# Nanobody mutations against the hydroxyacylglutathione hydrolase GloC

The site on GloC, a hydroxyacylglutathione hydrolase from Pseudomonadota, mixes phenylalanine rings with charged side chains and exposed loop backbone. A binder must cover the rings without burying nearby polar groups unpaired. All structures and binding changes described here come from computation, not from the laboratory.

Target sequence: MYGFPNVRSFIPDRWLAQGDTVRFGNVELQVLHCPGHTPGHVVFFSDAARLAFVGDVLFKGSVGRTDFPRGDFDALMDSIRLKLWPLGDDVTFISGHGPSSTFGEERKYTPFLSGRFG

Starting nanobody: QVQLVESGGGLVQAGGSLRLSCAASRRTDGIIYMAWFRQAPGKEREFVAKINWANGITTYGDSVKGRFTISRDNAEYLVYLQMDSLKPEDTAVYYCAALIAVYRGSRIDLDKYWGQGTQVTVSS

In silico complex, binder last:
């Protein structure tokens, strides 16, 4: 049985690029290319709902792992700092696992996300 | 857990060179960065250089670009700082640092570790 979680198994990440828009019913999501966990990782953002689906890019109190083949910690940090933080501190994000948080909470209070070396 | 041990500090005349070394006390999985910081008397600790452990890409503080080179030996868990064209302003305690990950499922717990420091003194 298929649902939203299975959409990614039928649409390769390389078909979605920074700036694309996808629609699910009456919901419109912006696509942000956020490599680091994998080279092709994307984030879906609803500006209307102020809500982001970040997969394994960002978690409450942590970030996605980068030790798999083609993982890249610097790329992941750049994705967060250059693509996610600019969306606004009020944006709620939903990770692939675990509790939700906001970009503002993580930017301000997760030490390694606030600076170059942490 | 992990201890970082710096060596190679000392007294050198302006224009001279020194090479600092830093060793991890044991093999440690999960190193993201190794780095050098320095602290001169009465000043805040200043970033000097870092190296991405996986791919070797380096980043330098503006005050040392072109004069200092960070490098690594992954197999021996060693990081080096080659310091050339030294100036009296480079006088400081130099600290080795590591950013280390423990991977838990899809996420990372990140910790910072610091060495005890090694004194570099550059006389004019």
């Amino acid at each position: 049985m298929y649902g939203f979680p299975n959409v990614r198994s039928f649409i390769p990440d390389r078909w979605l690029a920074q700036g694309d828009t996808v629609r699910f019913g009456n919901v419109e999501l912006q696509v942000l290319h956020c490599p680091g966990h994998t080279p092709g990782h994307v984030v879906f953002f609803s500006d209307a709902a102020r809500l982001a689906f970040v997969g394994d890019v960002l978690f409450k109190g942590s970030v996605g792992r980068t030790d798999f083949p083609r993982g890249d910690f610097d790329a992941l940090m750049d994705s967060i700092r250059l693509k996610l933080w600019p969306l606004g501190d009020d944006v709620t994000f939903i990770s692939g696992h675990g509790p939700s948080s906001t970009f503002g909470e993580e930017r301000k209070y997760t030490p390694f996300l606030s600076g170059r070396f942490g | 857990q992990v201890q970082l041990v710096e060596s190679g500090g000392g007294l050198v005349q302006a224009g001279g060179s020194l090479r600092l070394s830093c060793a991890a006390s044991r093999r440690t999985d999960g190193i993201i960065y190794m780095a050098w910081f320095r602290q001169a008397p009465g000043k805040e600790r200043e970033f000097v250089a870092k190296i991405n452990w996986a791919n070797g890409i380096t980043t330098y503080g503006d005050s040392v670009k072109g004069r200092f080179t960070i490098s690594r030996d992954n197999a021996e868990y060693l990081v080096y700082l080659q310091m050339d064209s030294l100036k009296p302003e480079d006088t400081a305690v130099y600290y080795c640092a590591a950013l280390i990950a423990v991977y838990r499922g899809s996420r990372i717990d990140l910790d910072k570790y610091w060495g005890q420091g090694t004194q570099v003194t550059v006389s004019s």

Numbering runs sequentially along each chain and follows no antibody scheme. Mutated positions always belong to the binder. At the start, its CDR1 meets target F73, D74 and F117, while CDR3 follows the target loop from F59 to D67.

## Step 1: A to L at position 35, K to E at position 112

In silico, this variant's affinity improves over the starting design, and it becomes the running best. In CDR1, L35 offers target F117 a larger nonpolar side chain. In CDR3, E112 keeps lysine's contact with that ring and adds a salt bridge to target R116. Binder K50 also gains hydrogen bonds to the backbone of target F117 and G118, although a few contacts elsewhere lapse. Fuller packing and charge pairing may both contribute.

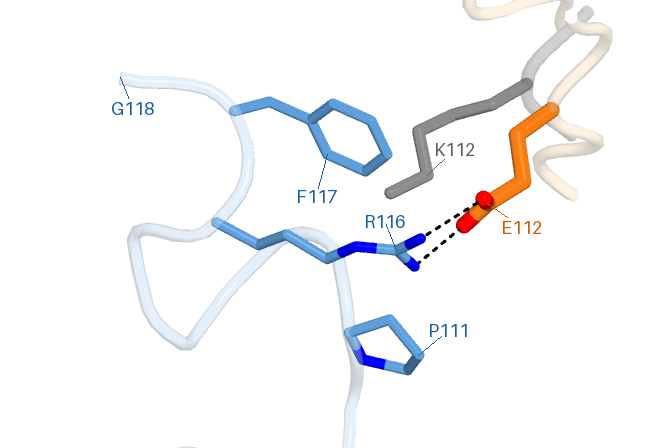
K to E at position 112 near target R116 and F117, with the old side chain gray, the new one orange and target residues blue. Each close-up shows one of several predicted models, with close polar atoms joined by dashes; the text counts only contacts that most of the models share.

## Step 2: I to T at position 108, E to F at position 112

With these mutations, predicted binding weakens, and neither is kept. T108 in CDR3 adds hydrogen bonds to the target backbone from V63 to R65 but loses isoleucine's contact with target F73. Binder F112 still touches target F117 but cannot form the salt bridge. The new hydrogen bonds apparently do not repay these losses.

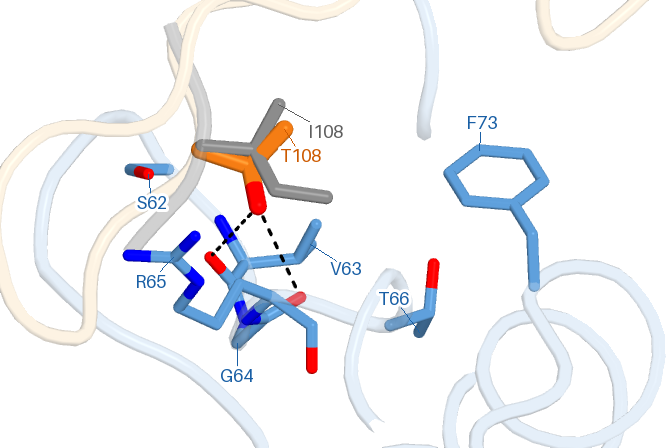
I to T at position 108, with target S62 to T66 and F73.

## Step 3: Y to F at position 33, G to I at position 105

This variant is expected to associate far less readily than the running best and is dropped. No reliable complex emerges, so only the old contacts offer clues. Phenylalanine lacks the hydroxyl with which Y33 in CDR1 can bond to target D74. Branched isoleucine may strain CDR3 where the G105 backbone bonds to target R65.

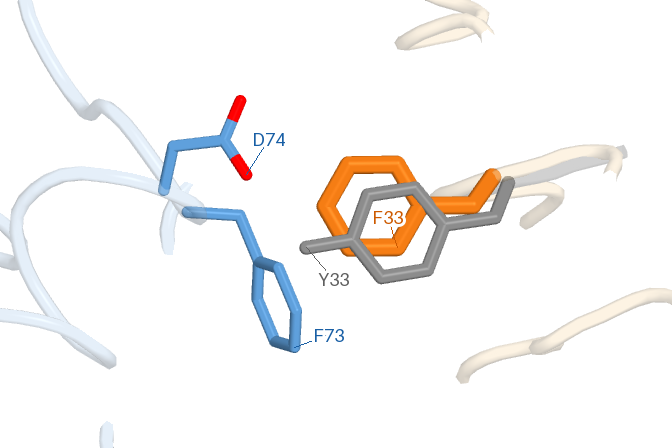
Y to F at position 33, beside target F73 and D74.

## Step 4: K to W at position 50, Y to R at position 103

In this model, the pair leaves the binder far worse at binding and is discarded. Its placement on the target is uncertain. Tryptophan removes the CDR2 amine that bonds to the backbone of target F117 and G118. Arginine replaces a CDR3 ring lying against target R65 and D67, and could be repelled by the former despite complementing the latter.

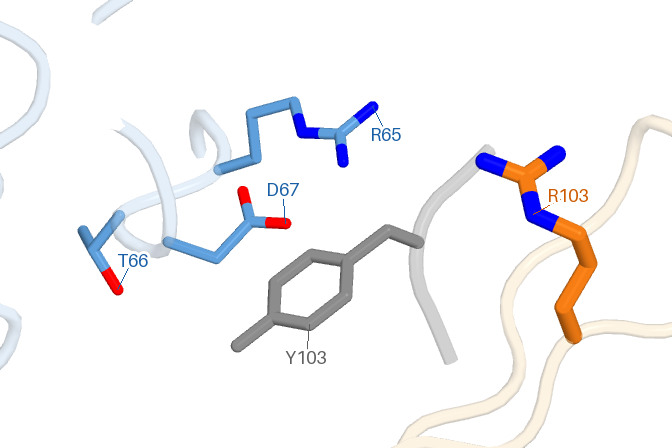
Y to R at position 103, overlaid on the earlier design's pose near target R65 to D67.

## Step 5: S to Y at position 106, I to Q at position 108

These substitutions give a stronger predicted binder, the new running best. Y106 in CDR3 gives up serine's backbone pairing with target R65 but reaches target F59 and H97. Q108 retains the contact with target F73 that threonine lost, and adds hydrogen bonds to target T66 and the G64 backbone. Glutamine seems long enough to pack and polar enough to bond, though its share of the gain is not isolated.

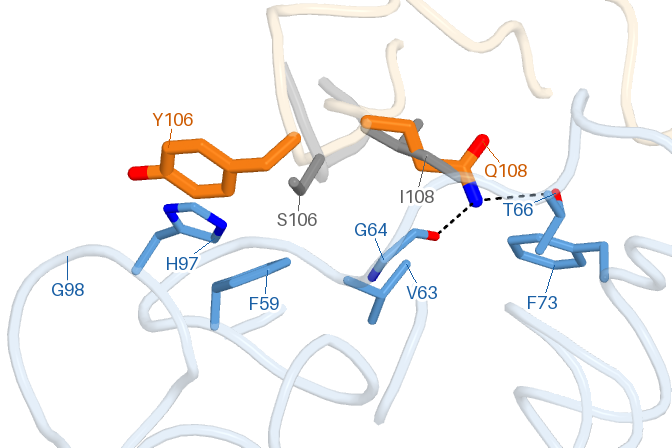
S to Y at position 106 and I to Q at position 108, with target F59, G64, T66, F73 and H97.

## Step 6: I to V at position 32, L to Q at position 35, K to T at position 50

Computed affinity declines relative to the running best, which stands. V32 in CDR1 still touches target F73, while Q35 sets a polar amide against target F117. The shorter T50 bonds to the target backbone at R116 instead of F117 and G118. Binder Y33 also loses its hydrogen bond to target D74, so the cost may be spread across the interface.

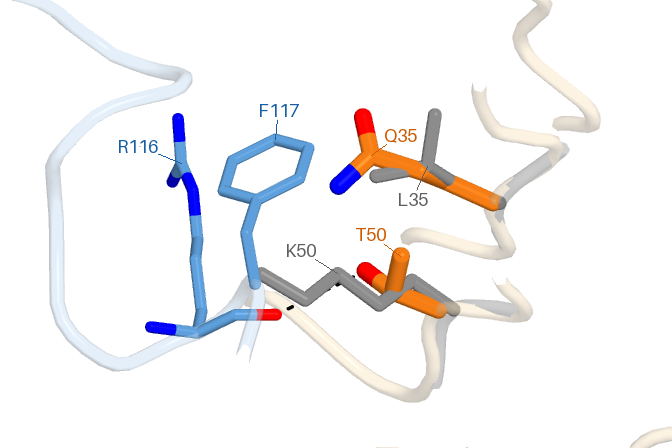
L to Q at position 35 and K to T at position 50 near target R116 and F117, with the old binder overlaid on the new pose.

## Step 7: N to L at position 52, E to D at position 112

When this pair is applied, the hold on the target should weaken, so it is not retained. D112 preserves both the salt bridge to target R116 and the contact with F117. In CDR2, L52 replaces a hydrogen bond to target D74 with a nonpolar group against the carboxylate, the likelier cause of the decline.

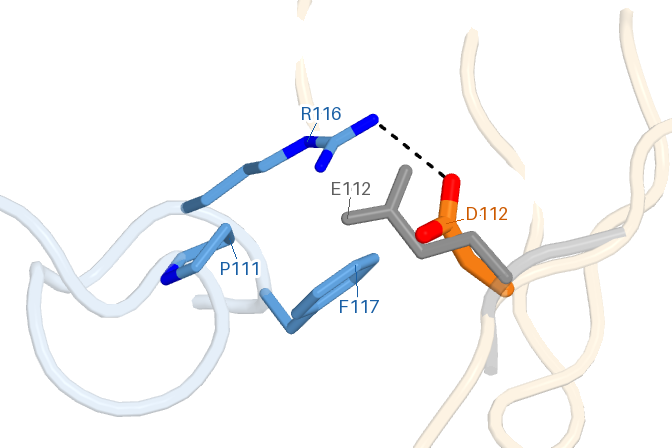
E to D at position 112, with target P111, R116 and F117.

## Step 8: K to L at position 50, L to Y at position 110

The variant is predicted to bind far less readily than the running best and is set aside. It has no dependable bound arrangement. Leucine at position 50 cannot supply lysine's hydrogen bonds. Tyrosine may be too large or polar for the place that L110 of CDR3 occupies against target F73 and F112.

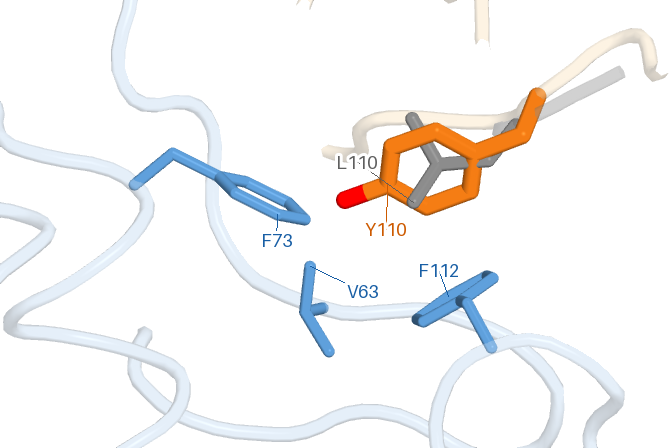
L to Y at position 110, among target V63, F73 and F112.

## Step 9: Y to K at position 106, R to W at position 107, Q to E at position 108

These mutations appear to leave the modelled binder far worse at binding, and none is kept. K106 forms a salt bridge with target D56 but leaves target F59 and H97, which W107 now touches. E108 loses the contact with target F73 and the hydrogen bonds to G64 and T66. Unlike glutamine's amide, its carboxylate cannot donate hydrogen bonds, and burying two new charges may add to the cost.

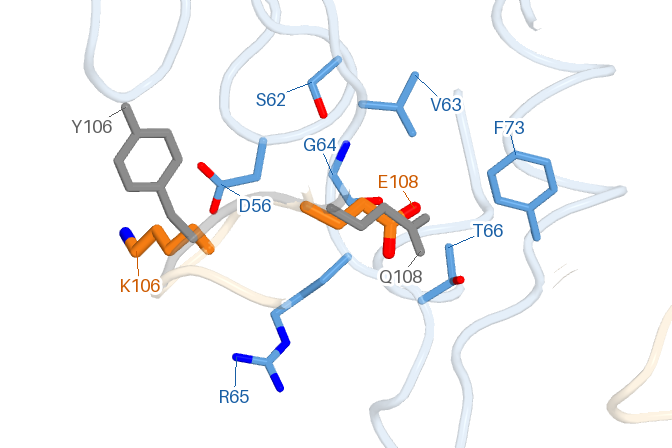
Y to K at position 106 and Q to E at position 108, with target D56, G64, T66 and F73.

## Step 10: Y to G at position 106, R to P at position 107

This exchange yields a much weaker predicted binder and is rejected. G106 makes no lasting contact, and P107 touches target F59 but no longer S62. Binder G105 loses its bond to target R65, and Q108 loses contact with target V63 and F73. Removing the ring and changing backbone flexibility probably unsettle this stretch of CDR3.

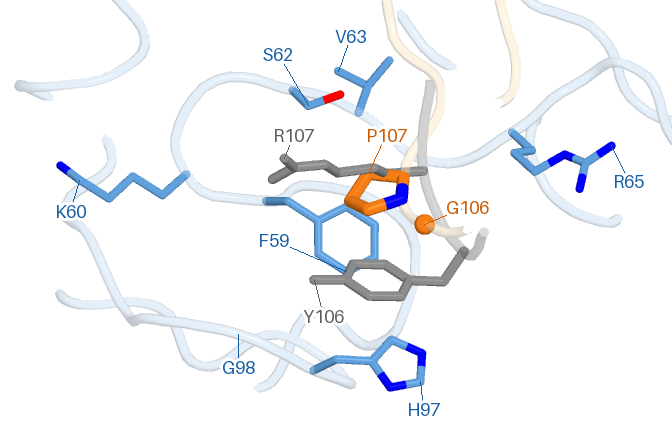
Y to G at position 106 and R to P at position 107, with target F59, S62, R65 and H97.

## Step 11: Y to F at position 106, D to T at position 109

Computed affinity improves, making this variant the running best. F106 shifts from target F59 and H97 to H37 and F68 and restores backbone pairing with target R65. T109 in CDR3 rests against target S62, which aspartate only grazed. Shedding a hydroxyl and a charge may make these residues easier to bury.

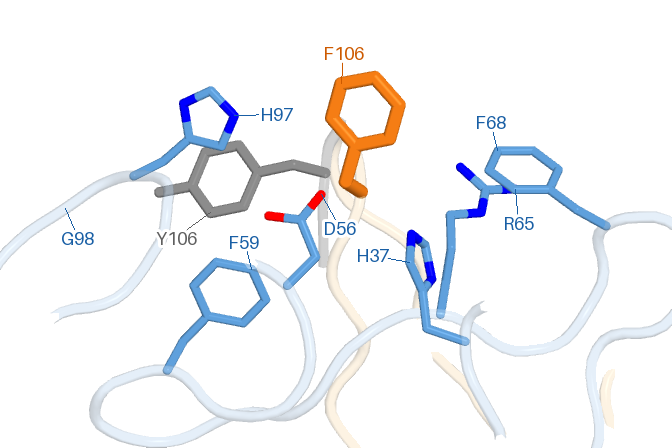
Y to F at position 106, with target H37, F59, R65, F68 and H97.

## Step 12: L to Y at position 35, Y to N at position 103, G to R at position 105

With these changes, binding should weaken sharply, and the running best stays. Y35 still meets target F117, but binder K50 loses its bonds to target F117 and G118, suggesting that the larger ring crowds this region. N103 trades ring contact with target D67 for a hydrogen bond. R105 keeps the backbone bond to target R65 but brings a like charge near it.

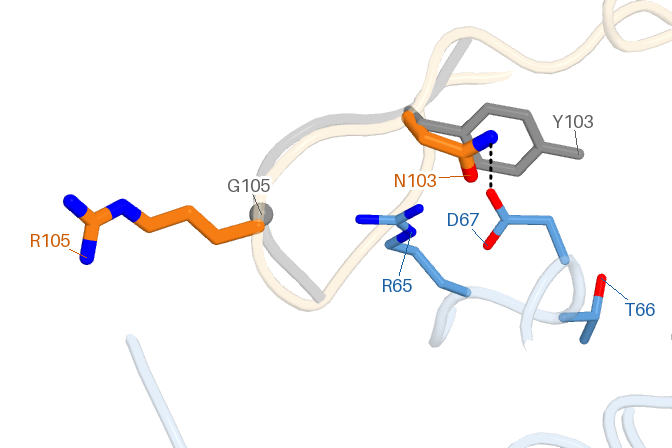
Y to N at position 103 and G to R at position 105, beside target R65 to D67.

## Step 13: R to S at position 107, T to A at position 109, L to Y at position 110

Predicted association falls far below that of the running best, so the variant is dropped. S107 keeps only target F59, and A109 scarcely reaches target S62. Y110 adds contact with target V63 and a bond to the G64 backbone, while binder Q108 loses target V63 and binder F106 leaves target H37 and F68. Tyrosine may be displacing its neighbours, which would also fit step 8.

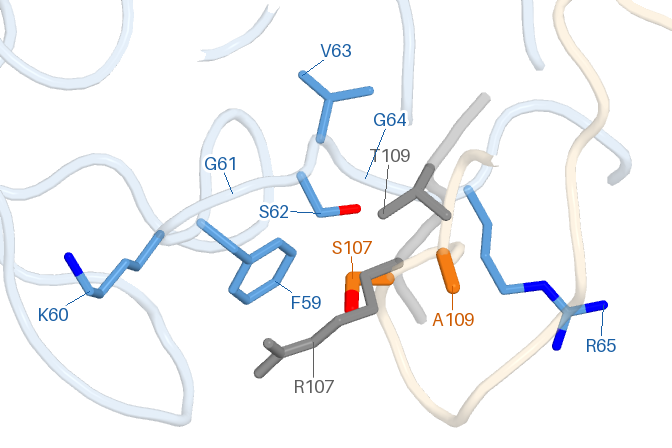
R to S at position 107 and T to A at position 109, along target F59 to R65.

## Step 14: N to T at position 55, G to P at position 105, R to S at position 107

In the model, these mutations leave the binder better at binding, and all are carried forward. T55 in CDR2 only brushes target D74. P105 loses the backbone bond to target R65, but binder R104 takes it over. Binder F106 returns to target F59 and H97, giving up its own pairing with R65. S107 now hydrogen bonds to target S62, so serine alone is unlikely to explain step 13. Proline may steady the loop, but the contacts do not establish this.

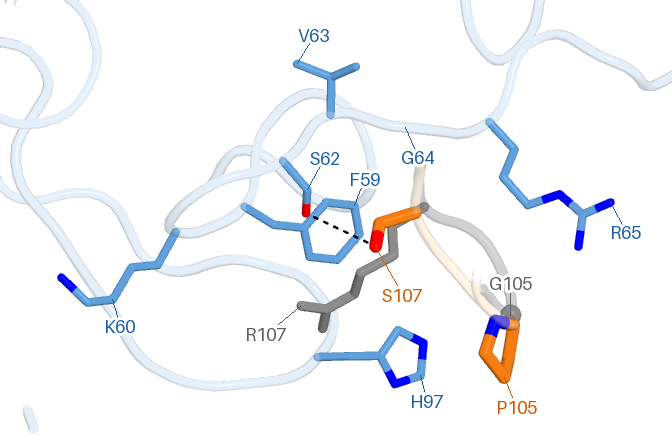
G to P at position 105 and R to S at position 107, with target F59, S62, R65 and H97.

## Step 15: Y to S at position 33, Q to W at position 108

This pair produces a far weaker predicted binder, with no trustworthy complex, and is not kept. Serine removes the ring that covers target F73 and is probably too short to reach D74. Tryptophan is likely too bulky to reproduce glutamine's fit against target V63 to T66.

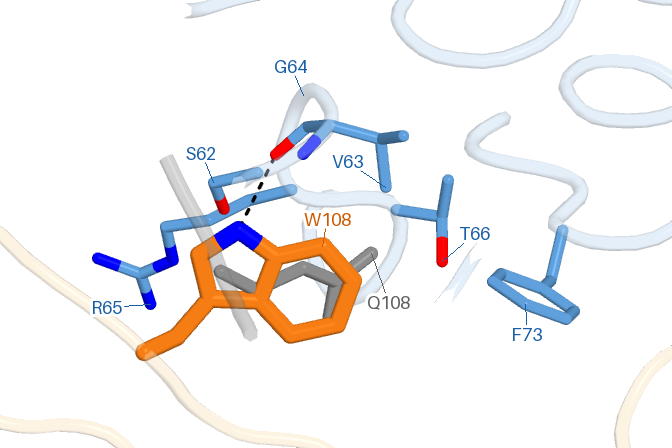
Q to W at position 108, with target S62 to T66 and F73.

## What the predictions favor

The best design is the step 14 variant, which combines the mutations kept in steps 1, 5, 11 and 14. Its interface is modelled with confidence, and its predicted binding is far better than at the start.

Final nanobody: QVQLVESGGGLVQAGGSLRLSCAASRRTDGIIYMLWFRQAPGKEREFVAKINWATGITTYGDSVKGRFTISRDNAEYLVYLQMDSLKPEDTAVYYCAALIAVYRPFSQTLDEYWGQGTQVTVSS

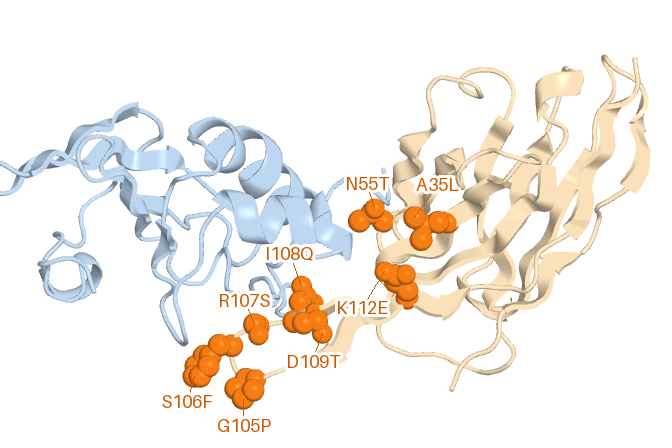
The whole final complex, with the target pale blue, the binder pale orange and side chains that differ from the start as orange spheres.

Every step changes several residues, so these preferences are inferences. Around target F117, the predictions favor a medium nonpolar residue such as L35, with K50 bonding to the target backbone. E112 suits this region, although its salt bridge to target R116 is absent from the final complex. Target F73 is covered by binder I32, Y33, Q108 and L110, while target D74 prefers hydrogen bond donors, here Y33 and N52.

Along the target loop from F59 to D67, the predictions favor aromatic rings at binder positions 103 and 106 and glutamine at 108. They also accommodate proline at 105 and small hydroxyl side chains at 107 and 109. They disfavor variants that replace Y33, K50 or N52, put larger rings at 35, 108 or 110, or introduce charges at 103, 105, 106 or 108. A new hydrogen bond or salt bridge seems a poor trade when it costs contact with the target's aromatic rings.